Researcher: The target is the glutaredoxin domain of monothiol glutaredoxin-S11 from Oryza sativa subsp. japonica.

Target sequence: EDRLKALISSAPVMLFMKGTPDAPRCGFSSKVVNALKQAGVSFGAFDILSDEEVRQGLKTYSNWPTFPQLYYKSELIGGCDIVLELEKSGELKSTLSE

Starting minibinder: SIFMELKNQVRGYLERILPHPKFSKFLESESLRENMFAMLKSYINSLPISEKEKESVARELREAMKVLFKEHVAKYRAQ

In silico complex, binder last:
Amino acid sequence: EDRLKALISSAPVMLFMKGTPDAPRCGFSSKVVNALKQAGVSFGAFDILSDEEVRQGLKTYSNWPTFPQLYYKSELIGGCDIVLELEKSGELKSTLSE
Amino acid sequence: SIFMELKNQVRGYLERILPHPKFSKFLESESLRENMFAMLKSYINSLPISEKEKESVARELREAMKVLFKEHVAKYRAQ
Repeated sequence: EDRLKALISSAPVMLFMKGTPDAPRCGFSSKVVNALKQAGVSFGAFDILSDEEVRQGLKTYSNWPTFPQLYYKSELIGGCDIVLELEKSGELKSTLSE
Repeated sequence: SIFMELKNQVRGYLERILPHPKFSKFLESESLRENMFAMLKSYINSLPISEKEKESVARELREAMKVLFKEHVAKYRAQ
């Protein structure tokens, strides 16, 4: 739990994804990375496939079973769903840069 | 049941984002609901259950999500 909170707070925009930003391993994770990069949003990332304890811990912590999971100022805002909506509205950078 | 667990998780997710106006405004978006469903359908399809059960859970979840979103839109507007 303390480790999960530290990871979540390690960046203002923190992405838990399958794979890495340079090598995403699922289509939903890939879409989030591409949207964030294209909008010029700085973000931290963690590959949940690299650490099963973190993967399962985040599902319990968030009560949400899918990845990606995007945290903004340490609170889960959603995953690919939220990011795609922000991208469509043109608000991705403004929403995540405060 | 798998359906009831997923329904509860969707409810919790919506309740978690509701107090954050920067994100809760999208509760009214049909595309948000449909994209969330796509992620959950992919998750359901990965589960070790029959194809018939996958279809039933996905169908029931889609309808439950419409209700849950409507309820949370009402809460959002009441803030």

Modeller: All structures and binding effects here are model predictions, and experiments might show something different.

Researcher: The first mutant combines K22L and L40M. The binder's K22, in a loop, rests against the target's T95, and its L40, in helix 3, against the target's W64. What happens?

Modeller: Predicted affinity decreases, so the starting design remains the current lead. M40 keeps W64 and also reaches the target's P65, but L22 only grazes T95. That looser contact may be the cost, though the two changes cannot be judged separately.

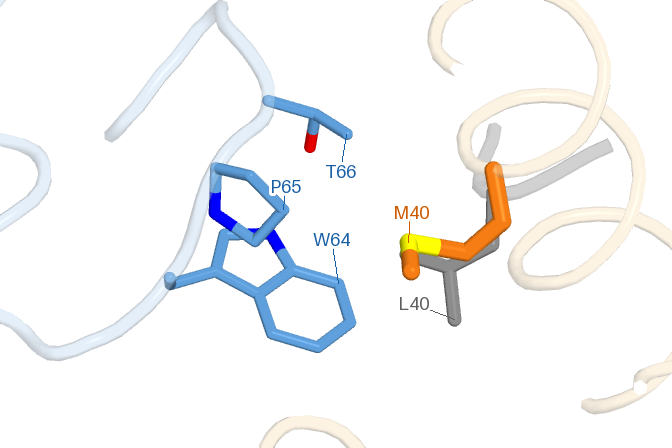
L40M, with the old side chain in gray, the new one in orange and target residues W64, P65 and T66 in blue. Only one of the repeated predictions is pictured each time, with dashes for its possible hydrogen bonds; the text counts only contacts that most of the models share.

Researcher: What about M36W? This helix 3 methionine lies against the target's W64 and D81.

Modeller: The modelled interaction gets much weaker. Tryptophan touches the same residues, but the binder's V10 loses W64 and its K22 loses the target's T95. Binder Y13 also trades its hydrogen bond to D81 for one to the target's I77 backbone. The bulky ring probably crowds its neighbours out of position.

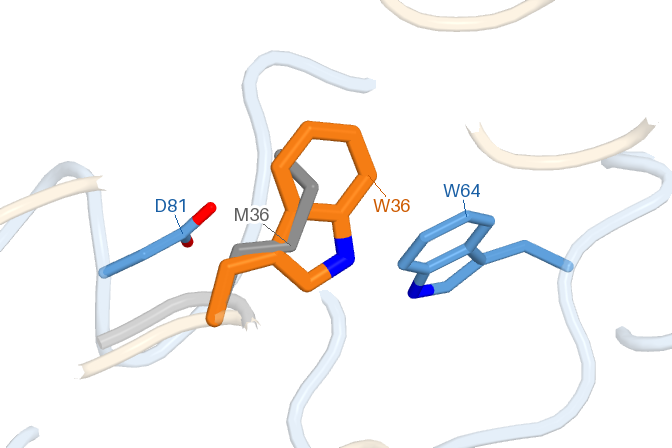
M36W beside target residues W64 and D81.

Researcher: Next are R33F and M39Q, both in helix 3. R33 has no lasting contact with the target, while M39 touches its F28, C80 and D81.

Modeller: Predicted affinity increases, and this mutant becomes the current lead. Q39 keeps F28 and C80 and meets the target's T66 in place of D81, while F33 stays off the interface. An amide may suit this partly polar patch, but neither change can be credited alone.

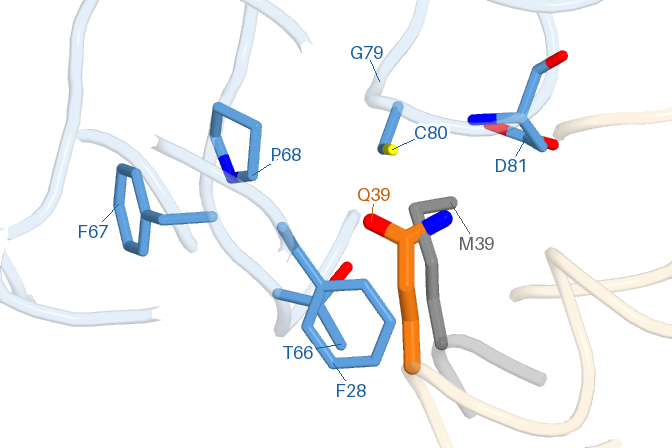
M39Q among target residues including F28, T66, C80 and D81.

Researcher: How does V10K fare? The valine, in helix 1, sits against the target's W64.

Modeller: It is predicted to destabilize the complex greatly. Lysine still touches W64, and binder Y13 gains contacts with the target's L76, G78 and G79. However, the binder's Q9 loses W64 and its R16 loses L76. A long, charged side chain probably fits poorly where a compact hydrophobic one covered the ring.

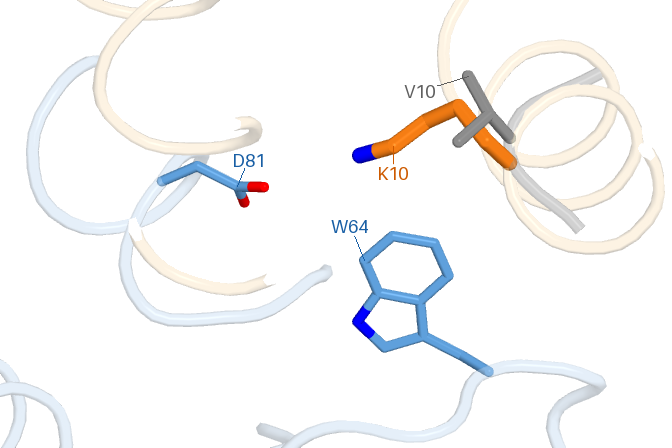
V10K with target residues W64 and D81.

Researcher: And Y13R with V57I? Y13, in helix 1, leans on the target's W64 and hydrogen bonds to its D81. V57, in helix 4, has no regular partner on the target.

Modeller: This mutant is less likely to bind, by the model. R13 keeps W64 and forms a salt bridge with D81, I57 stays out of contact, and binder R16 loses its hold on the target's L76. The charge pair may be a poor substitute for an aromatic ring, although V57I could also contribute.

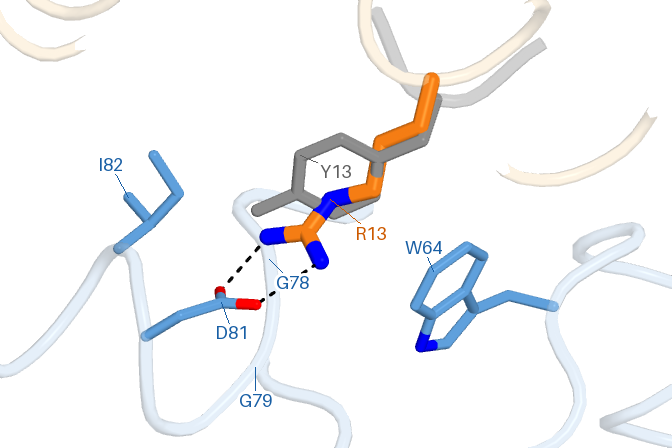
Y13R with target residues W64, G78, G79, D81 and I82.

Researcher: In helix 2, F26 lies across the target's E85, L86 and S89. What does F26N do?

Modeller: The modelled interaction gets weaker. Asparagine retains only E85, and a new contact between binder Y13 and the target's I82 does not compensate. The small polar side chain seems unable to cover L86 as the ring did.

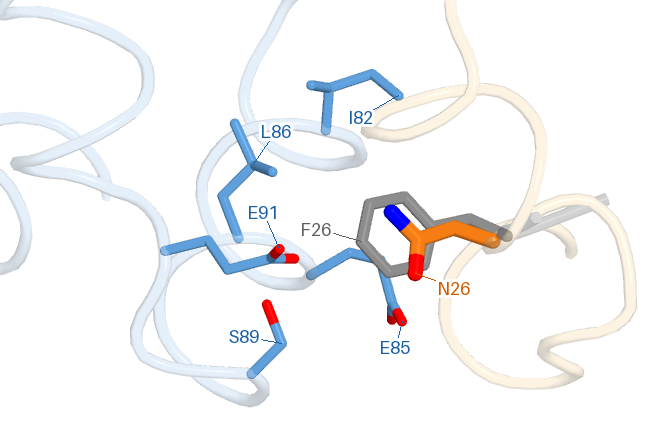
F26N facing target residues including E85, L86 and S89.

Researcher: R16, in helix 1, touches the target's L76 and hydrogen bonds to its backbone. What follows from R16W?

Modeller: Predicted affinity is about the same, so the current lead keeps arginine. Tryptophan contacts the target's E75 and I77, with a hydrogen bond to E75. Elsewhere, binder Y13 swaps its bond to the target's D81 for one to the I77 backbone, among other shifts. The gains and losses may roughly cancel.

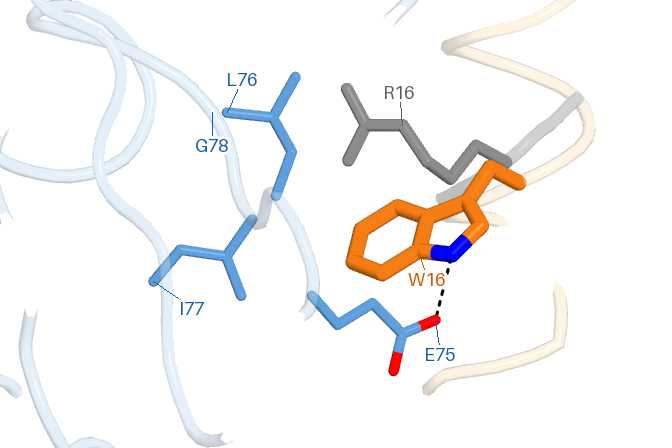
R16W alongside target residues E75, L76, I77 and G78.

Researcher: Consider Q9D with Y43Q. Q9, in helix 1, meets the target's N63, W64 and P65, and Y43, in helix 3, covers its P65 and T66.

Modeller: The pair is predicted to destabilize the complex. D9 loses N63, and Q43 merely brushes the target's K59, P65 and T66. The binder's R16 and K22 also lose contacts, though its Y13 gains some. Both replacements are smaller and probably cover this target loop less well, but their shares of the loss are unknown.

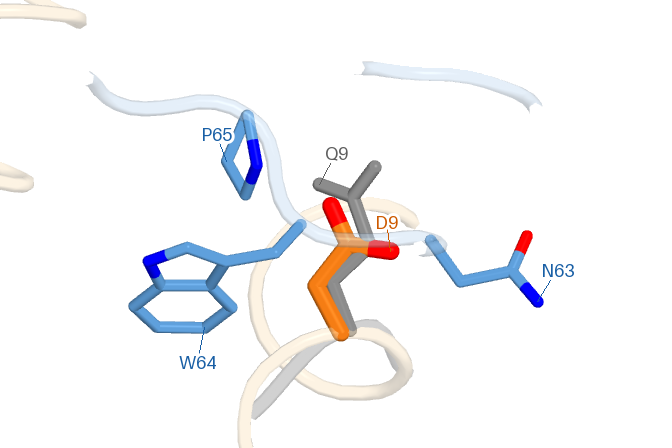
Q9D next to target residues N63, W64 and P65.

Researcher: Back to the binder's F26, on the target's E85, L86 and S89. What about F26R?

Modeller: Predicted affinity decreases. Arginine keeps E85, hydrogen bonds to S89 and forms a salt bridge with the target's E91, but leaves L86. Polar bonds must compete with water, so they may not repay the lost hydrophobic contact.

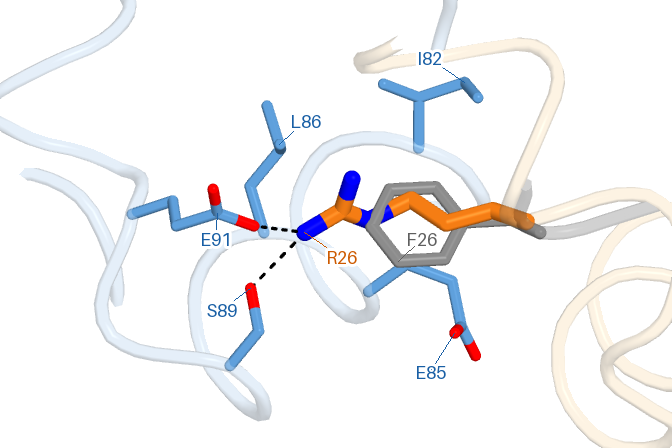
F26R with target residues including E85, L86, S89 and E91.

Researcher: Now K22R with Q39E. The binder's K22 touches the target's T95 and pairs with its E98, while Q39 sits against the target's F28, T66 and C80.

Modeller: The modelled interaction is essentially unchanged, and neither change is kept. R22 preserves both contacts and adds a hydrogen bond to T95. E39 loses T66 and bonds to the backbone of the target's D81, but brings like charges together, which may offset the added bonds.

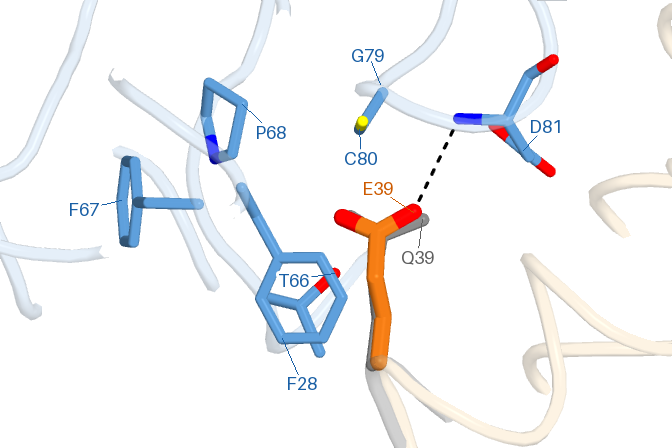
Q39E near target residues including F28, T66, C80 and D81.

Researcher: F23, in helix 2, contacts the target's I77, I82, L86 and T95. How does F23L compare?

Modeller: It is more likely to bind, by the model, and becomes the current lead. Leucine keeps only L86, but binder Y13 gains contact with the target's G78 and D81 and a hydrogen bond to its G79 backbone. The smaller side chain may let helix 1 settle more favorably against the target.

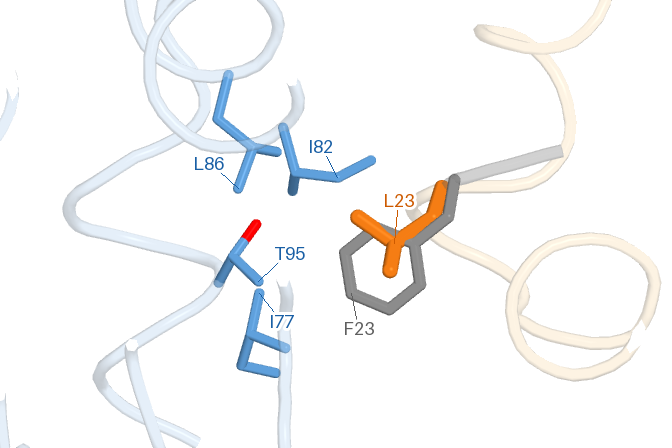
F23L with target residues I77, I82, L86 and T95.

Researcher: What of E15K with Q39M? E15, in helix 1, makes no consistent target contact. Binder Q39 now touches the target's F28 and C80, and hydrogen bonds to the C80 backbone and to D81.

Modeller: Predicted affinity hardly moves, so the current lead stands. K15 finds no partner, and methionine touches F28, C80 and D81 without the hydrogen bonds, while binder M36 loses D81. Unless E15K masks a loss, glutamine's bonds appear to add little.

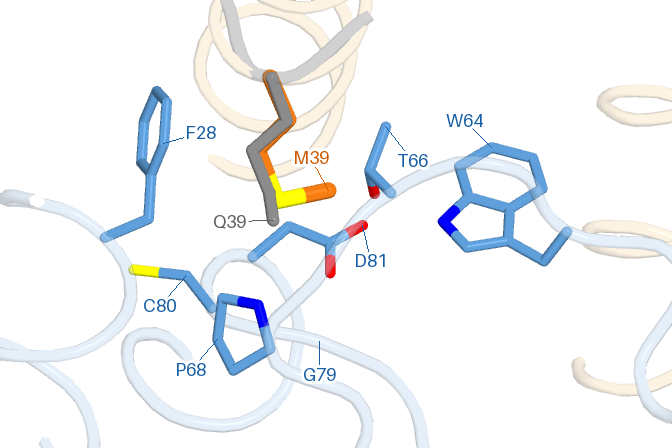
Q39M amid target residues including F28, C80 and D81.

Researcher: And F26A, at the binder's ring that meets the target's E85, L86 and S89?

Modeller: That change is predicted to destabilize the complex. Alanine touches only E85, and its methyl group is presumably too short to reach L86 and S89.

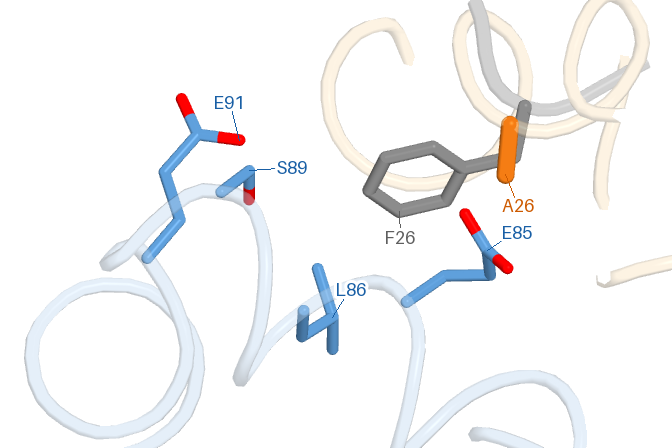
F26A opposite target residues E85, L86, S89 and E91.

Researcher: Another mutant pairs F26I, at that same site, with S42F. The helix 3 serine touches the target's F28.

Modeller: By the model, this one is less likely to bind. I26 meets the target's I82 and E85 but misses L86 and S89, and binder L32 loses I82. F42 stays on F28. S42F may play a part, but the result fits the idea that position 26 needs the ring's reach as well as its hydrophobicity.

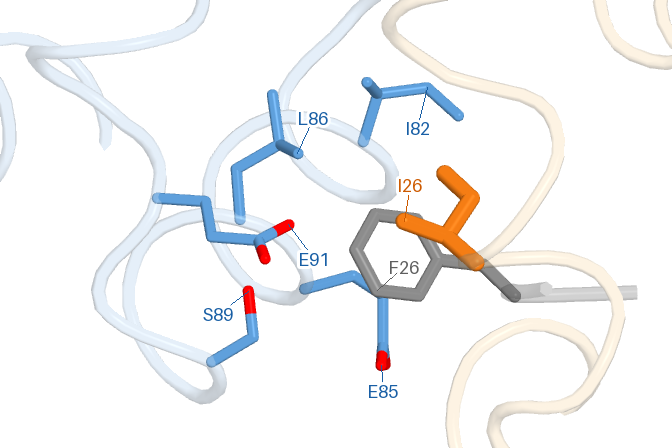
F26I with target residues including I82, E85 and L86.

Researcher: P19, in helix 1, has no persistent contact with the target. What does P19N do?

Modeller: The modelled interaction gets stronger, making this the current lead. N19 does not engage the target either. Binder L23 gains the target's I82 as binder Y13 loses it, and the binder's R16 and K22 each lose a polar contact. These shifts do not explain the gain, though removing proline might relax the local backbone.

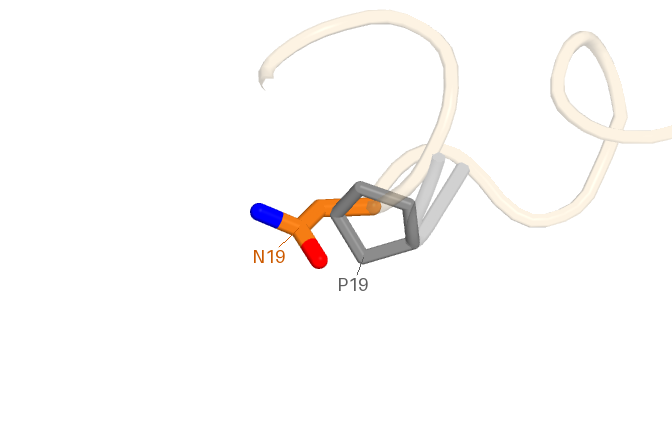
P19N, with no target residue close enough to be drawn.

Researcher: What about Q39E alone? The binder's glutamine touches the target's F28, T66 and C80, with hydrogen bonds to the C80 backbone and to D81.

Modeller: Predicted affinity stays about level, and glutamine is retained. Glutamate keeps F28 and C80, loses T66, and bonds to the backbones of C80 and D81. Backbone amides suit a carboxylate, but repulsion from the D81 side chain may cancel the benefit.

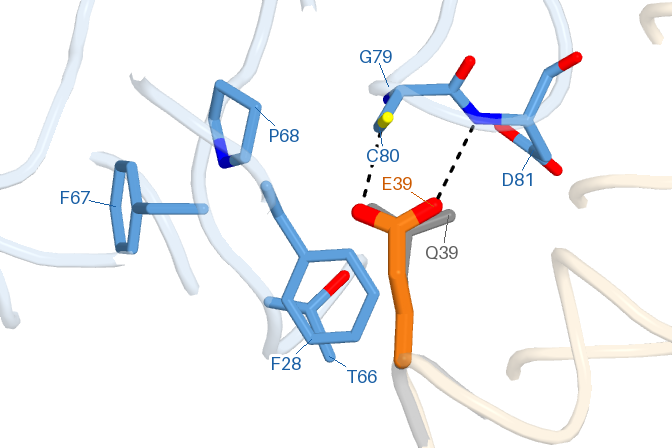
Q39E beside target residues including F28, T66, C80 and D81.

Researcher: And if Q39E, starting from those same contacts, comes with E60R? E60, in helix 4, has no stable target contact.

Modeller: The modelled interaction is about as strong as before, so neither change is kept. E39 makes the same backbone bonds near the charge of the target's D81, and R60 remains off the interface. Reversing that charge in helix 4 seems to matter little.

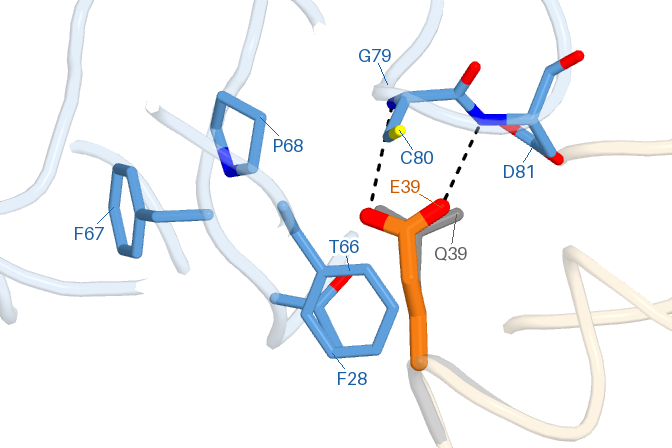
Q39E and target residues including F28, C80 and D81.

Researcher: Which design comes out best overall?

Modeller: The one carrying P19N, F23L, R33F and M39Q. Its predicted affinity is far higher than that of the starting design, and its interface is modelled with confidence.

Final sequence: SIFMELKNQVRGYLERILNHPKLSKFLESESLFENMFAQLKSYINSLPISEKEKESVARELREAMKVLFKEHVAKYRAQ

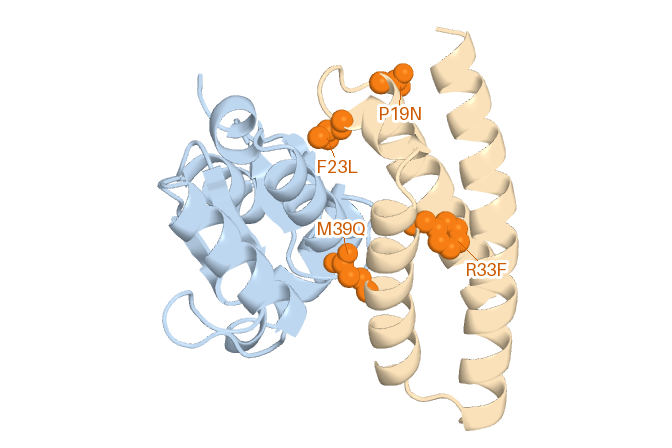
The final complex, with the target in pale blue, the binder in pale orange and side chains that differ from the start as orange spheres.

Researcher: So what does this target want from a binder?

Modeller: The predictions favor a close, largely hydrophobic fit around the target's W64, supplied by the binder's V10, Y13, M36 and L40, with Y13 also hydrogen bonding to the target's G79 and D81. Lysine at binder position 10 and tryptophan at 36 bring the largest predicted losses. Paired changes also suggest keeping the binder's Y13, along with its Q9 and Y43 over the target loop from N63 to T66.

On the target helix bearing I82, E85 and L86, the predictions favor leucine over phenylalanine at binder position 23, but phenylalanine at 26. Every replacement tried at 26 loses L86, and even a new salt bridge does not make up for that. The binder's S29 and S31 hydrogen bond to E85, and its K25 pairs with the target's E91, though no mutant tests these.

Binder position 39, beside the target's F28 and C80, appears to accept glutamine, methionine or glutamate, and position 19 does better with asparagine than proline despite making no direct contact. Above all, the predictions favor keeping the aromatic ring over the target's L86 and avoiding added charge or bulk around its W64.